The target is a DUF4878 domain-containing protein from Geodermatophilus aquaeductus.

Target sequence: MVLVTAGVAAWLTFTDAHRSPRAVAEAFLTANERHDWAASWELLCRSEQLRHESFAMWSDVQDLRVEIRSPALEGETVTVEDVRPNERSARPSYVIDLEHDLGSAVYFDTLLVVEEDGEYRACGQP

Starting nanobody, numbered sequentially along the chain: EVQLVESGGGLVQAGGSLRLSCVASGITIEEHWMAWYRQPPGNERDWVATIAEETTKYADSVKGRFTVSRDNAKNTLYLQMNSLEPEDTATYYCWDMDEFIWGQGTLVTVSS

All structures and outcomes described here were predicted by a model, and none was measured.

## Step 1: A52→G

The mutation A52→G removed a CDR2 methyl group that rested against target I68. It was predicted to be strongly damaging, and the starting design remained the baseline. The variant could not be placed reliably on the target. Glycine probably gave up a hydrophobic contact and made the loop more flexible.

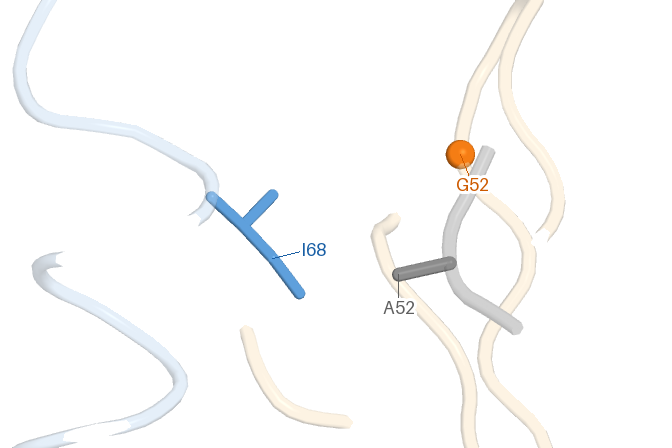
A52→G near target I68, with the old side chain in gray, the new one in orange and target residues in blue. Dashes in these pictures mark polar contacts in a single prediction; the text goes by what most predictions agree on, which may be fewer bonds.

## Step 2: W33→Y

In CDR1, W33→Y replaced an indole that lay against target R65, I68 and R69. The change was predicted to destabilize the complex and was dropped. No dependable structure emerged, so the cause is uncertain, but an aromatic ring alone was apparently not enough to preserve the fit.

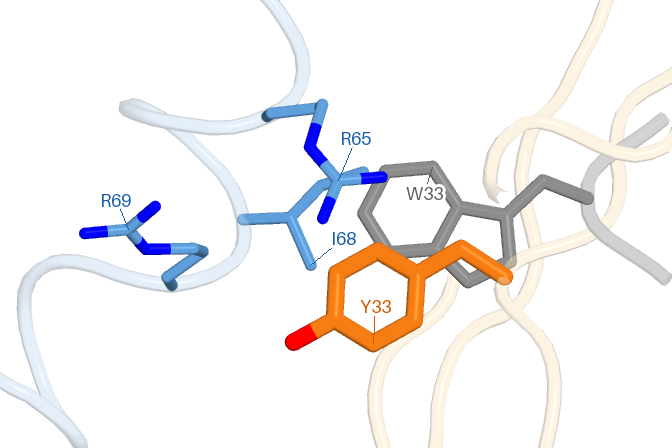
W33→Y beside target R65, I68 and R69.

## Step 3: K57→N

K57→N altered a CDR2 lysine that touched target E67 and I68 and formed a salt bridge with E67. The prediction was that this would be damaging, so lysine stayed. The binding mode was unresolved. Asparagine may have sacrificed the charge pair without offering nonpolar surface in return.

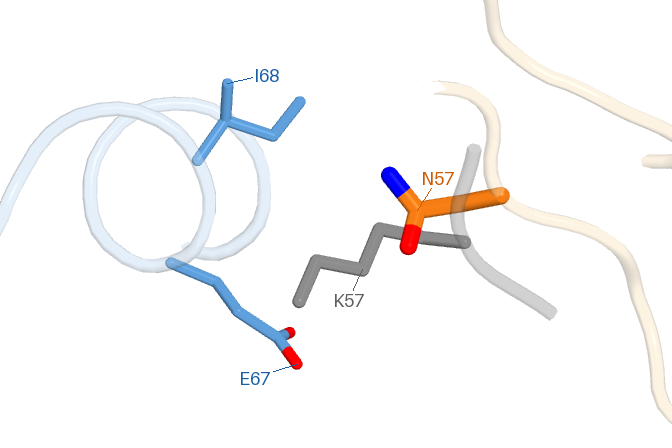
K57→N with target E67 and I68.

## Step 4: M97→L

M97→L changed a CDR3 residue whose backbone hydrogen-bonded to target R65. Leucine was predicted to destabilize the complex and was not kept. There was no trustworthy pose, and the original contact does not explain the result, since leucine has the same backbone groups.

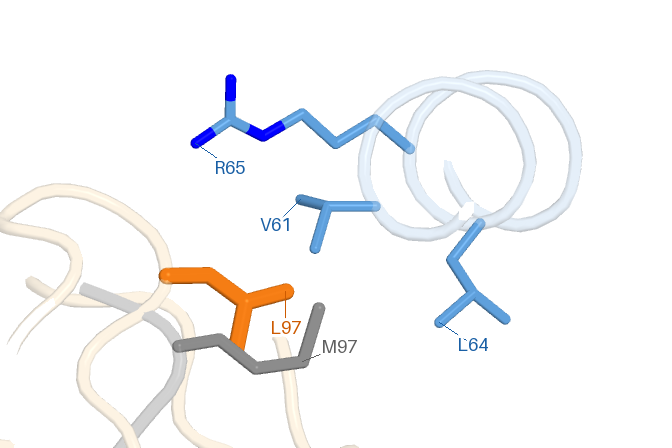
M97→L among target V61, L64 and R65.

## Step 5: E53→D and M97→L

E53→D shortened the binder's CDR2 glutamate, which paired with target R69, while M97→L again changed the residue bonded through its backbone to target R65. Together they were predicted to be damaging, and the baseline stood. The geometry was uncertain, and because M97→L was unfavorable alone, aspartate's effect could not be separated.

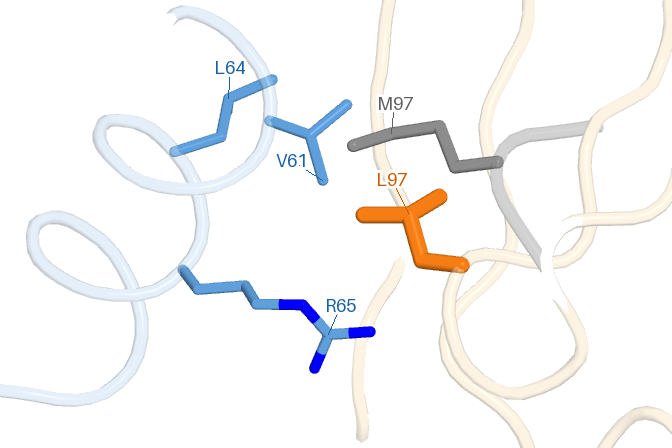
M97→L from the double mutant, with target V61, L64 and R65.

## Step 6: E53→V

E53→V put a small, branched hydrophobic residue in place of the binder's salt-bridge partner for target R69. This was predicted to destabilize the complex, and glutamate was retained. No reliable arrangement was found, though losing the charge pair is a plausible cause.

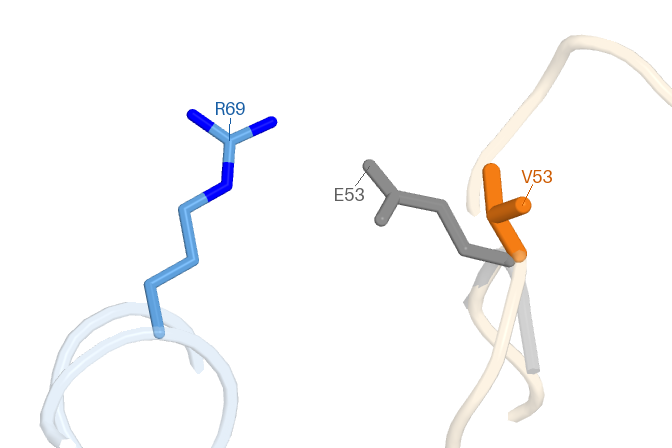
E53→V laid onto the baseline pose, near target R69.

## Step 7: E53→L and F100→L

E53→L removed the same salt bridge to target R69, and F100→L replaced a CDR3 ring lying against target R51 and H52. The pair was predicted to be tolerated, with no clear gain, so the baseline did not change.

Binder L53 made no consistent contact, L100 still met target R51 and H52, and binder T50 now reached target I68. Both mutations might have been neutral, or their effects might have cancelled.

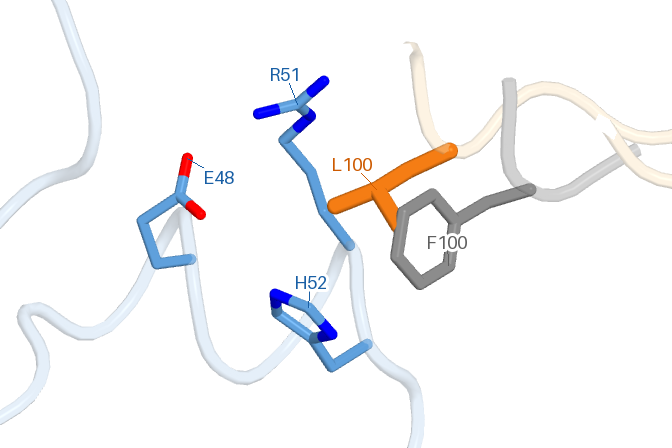
F100→L with target E48, R51 and H52.

## Step 8: F100→L

Next, F100→L alone replaced the ring beside target R51 and H52. It was predicted to be advantageous and entered the baseline. Leucine kept the same partners, so the contacts do not explain the gain. The comparison with step 7 suggests that E53→L had carried a cost that masked this benefit.

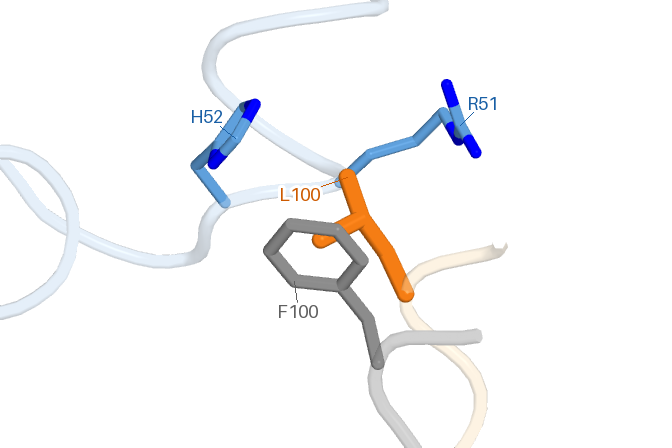
F100→L against target R51 and H52.

## Step 9: K57→N and L100→Q

K57→N removed the lysine contacting target E67 and I68, while L100→Q put a polar amide next to target R51 and H52. The combination was predicted to destabilize the complex severely and was discarded. No credible pose remained. K57→N had been less harmful alone, on the starting design, which suggests that glutamine added a penalty, perhaps through poorer nonpolar packing.

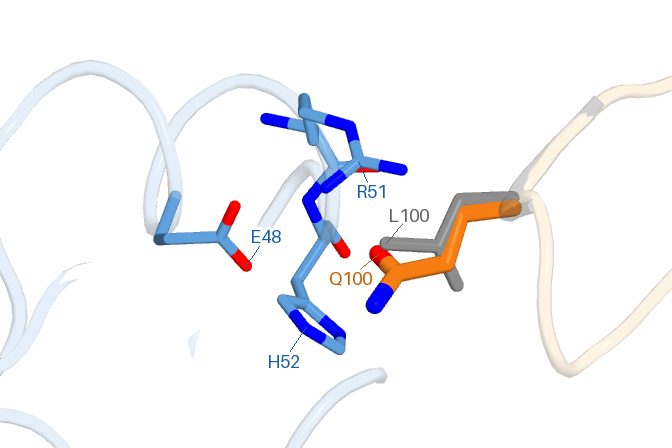
L100→Q laid onto the baseline pose, with target E48, R51 and H52.

## Step 10: W33→P and K57→L

W33→P removed the indole spanning target R65, I68 and R69, and K57→L removed the positive charge beside target E67 and I68. The pair was predicted to stabilize the complex, and both were carried forward.

Binder P33 touched only target I68, while L57 retained both of lysine's neighbors. The salt bridge to target E67 was gone, as was that between binder E53 and target R69, so neither appeared essential here. Compact nonpolar groups may suit the surroundings of I68, although neither mutation can be credited separately.

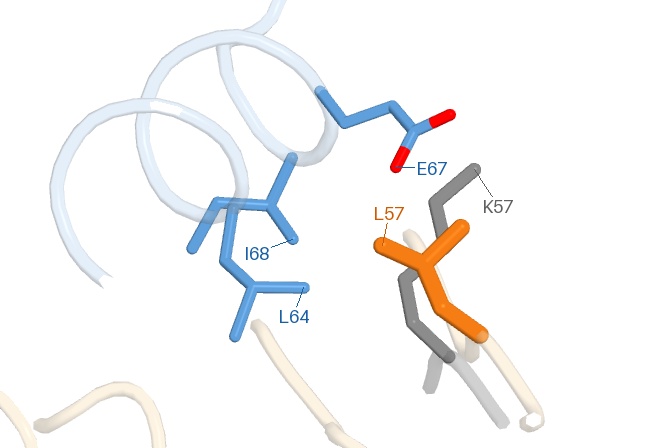
K57→L beside target L64, E67 and I68.

## Step 11: W95→G and E99→S

In CDR3, W95→G deleted a ring covering target M57 and V61, and E99→S changed a residue whose backbone bonded to target R51. This variant was predicted to be highly damaging and was set aside. Its placement was unresolved. Since serine can still make a backbone hydrogen bond, the cavity left by glycine is the likelier cause.

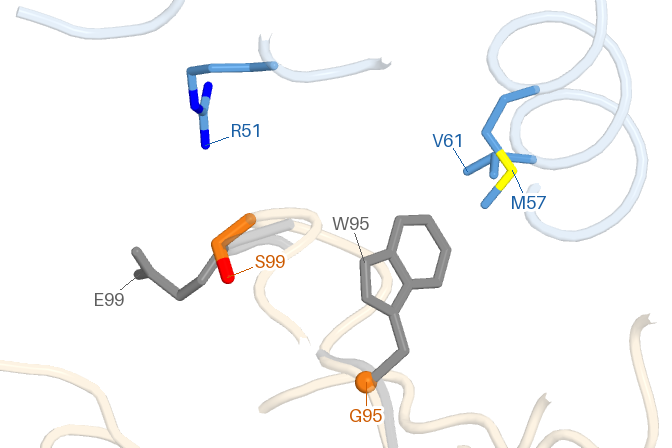
W95→G and E99→S laid onto the baseline pose, with target R51, M57 and V61.

## Step 12: M97→E and L100→W

M97→E introduced a charge where methionine now leaned on target L64, and L100→W enlarged the residue beside target R51 and H52. A large destabilization was predicted, leaving the baseline unchanged. With no reliable structure, either a partly buried carboxylate or an oversized ring could have been responsible.

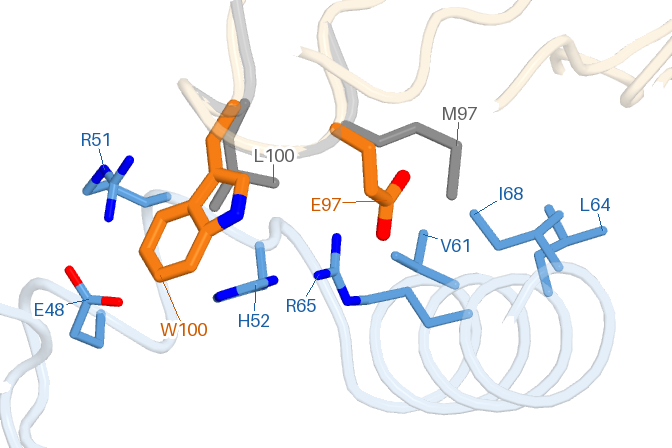
M97→E and L100→W laid onto the baseline pose, with target residues including R51, H52, V61 and L64.

## Step 13: L100→W

L100→W was then made by itself, again replacing the leucine against target R51 and H52. It was predicted to be advantageous and joined the baseline.

Tryptophan kept both contacts, extended to target M57 and V61, and hydrogen-bonded to target E53 and the backbone of R51. Binder M97 also gained contacts with target V61, R65 and I68. The indole probably helped by combining a broad surface with a hydrogen-bond donor. This result points to M97→E as the liability in step 12.

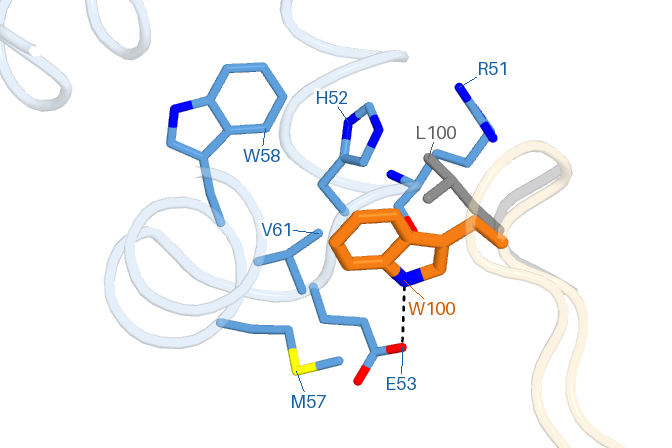
L100→W among target R51, H52, E53, M57, W58 and V61.

## Step 14: T55→V

T55→V exchanged a hydroxyl for a methyl on a CDR2 residue adjoining target I68. Valine was predicted to be tolerated but was not adopted. It only grazed I68, while binder W100 picked up target W58. The extra nonpolar surface apparently found little to cover.

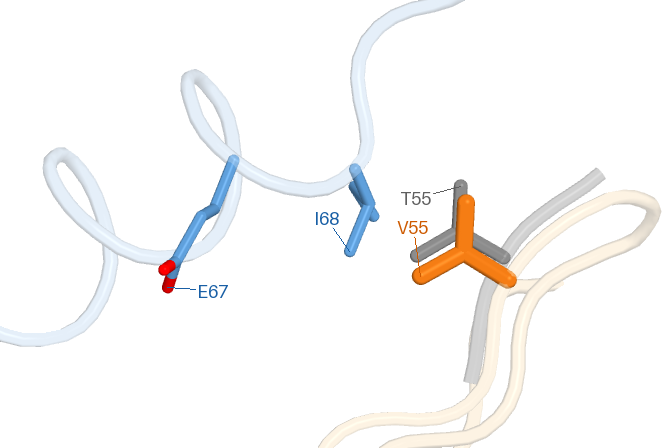
T55→V near target E67 and I68.

## Step 15: E54→S and W95→F

E54→S shortened a CDR2 residue hydrogen-bonded to target S70, and W95→F reduced the ring over target M57 and V61. Together they were predicted to stabilize the complex, giving a new baseline.

Binder S54 had no lasting contact, and F95 kept both partners. Target I68 gained binder T50 as a neighbor and lost M97. The smaller ring may have let the surfaces settle together better, but the two mutations were not tested separately.

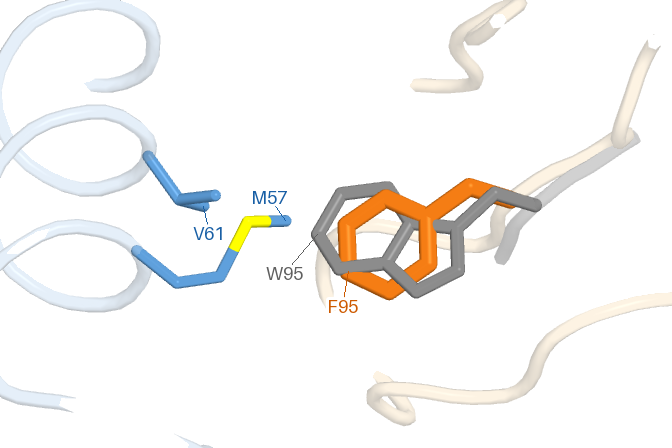
W95→F against target M57 and V61.

## Step 16: T50→D and F95→Y

T50→D placed a charge where threonine met target I68, and F95→Y added a hydroxyl to the ring on target M57 and V61. The pair was predicted to be severely damaging, and neither was kept. No convincing pose was obtained. Both mutations brought polar groups toward hydrophobic surfaces, so either could have paid a penalty for shedding water.

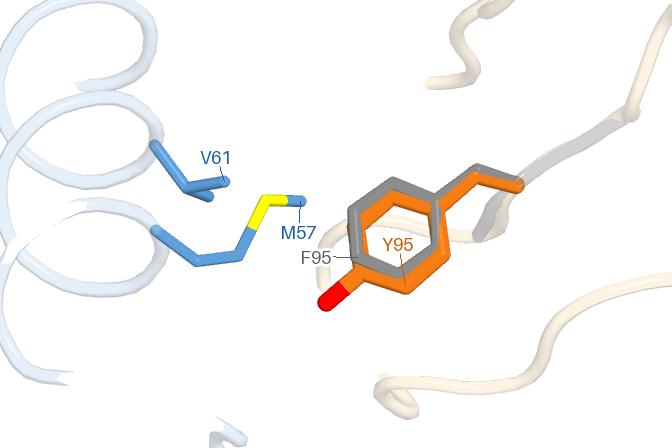
F95→Y laid onto the baseline pose, with target M57 and V61.

## Step 17: A52→L and L57→N

A52→L enlarged a side chain touching target I68, while L57→N made the residue beside target E67 and I68 polar. The combination was predicted to be tolerated, and the baseline was retained.

Binder L52 reached target I68 and R69, and N57 kept leucine's partners. Binder P33 shifted from I68 to R69, D98 formed a salt bridge with R69, and F95 lost target M57. The new contacts may have offset a cost of asparagine, which was unfavorable in step 3.

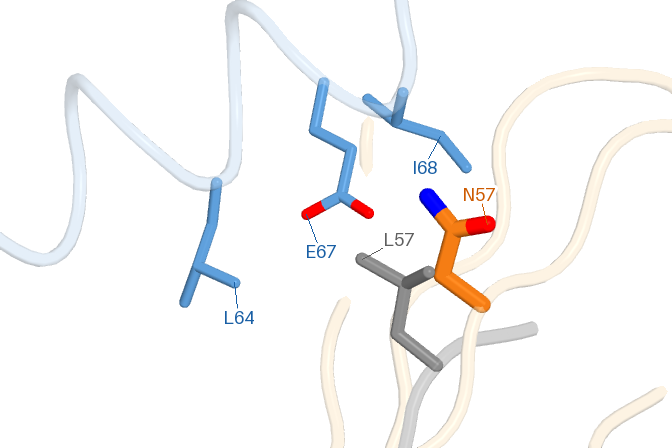
L57→N beside target L64, E67 and I68.

## What the predictions favor

The best design came from step 15 and carried W33→P, E54→S, K57→L, W95→F and F100→W. It was predicted to form a far more stable complex than the starting nanobody, with a confidently modelled interface.

Final sequence: EVQLVESGGGLVQAGGSLRLSCVASGITIEEHPMAWYRQPPGNERDWVATIAESTTLYADSVKGRFTVSRDNAKNTLYLQMNSLEPEDTATYYCFDMDEWIWGQGTLVTVSS

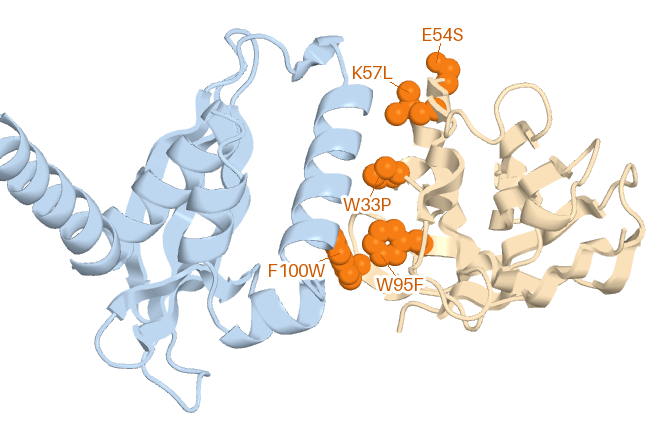
The final complex, with the target in pale blue, the binder in pale orange and the mutated side chains as orange spheres.

The predictions favor nonpolar cover for the target's helical residues M57, V61, L64 and I68. Binder P33, T50, A52, T55 and L57 surround I68 with uncharged side chains. Position 95 suits a nonpolar aromatic ring over M57 and V61, and position 97 favors methionine beside L64. Framework Y37 and W47 add cover for target M57 and L64, respectively. Position 100 does best with tryptophan, which both packs broadly and hydrogen-bonds.

Polar contacts complete the modelled site. Binder R45 and W102 engage target E53, binder D98 and the M97 backbone hold target R65, and the binder's E99 backbone bonds to target R51.

The predictions argue against glycine at binder position 52 and leucine or glutamate at 97. Paired mutations also cast doubt on glycine or tyrosine at 95, aspartate at 50 and glutamine at 100. The salt bridges to target E67 and R69 appear dispensable in a suitable combination, but single mutations that removed them were unfavorable.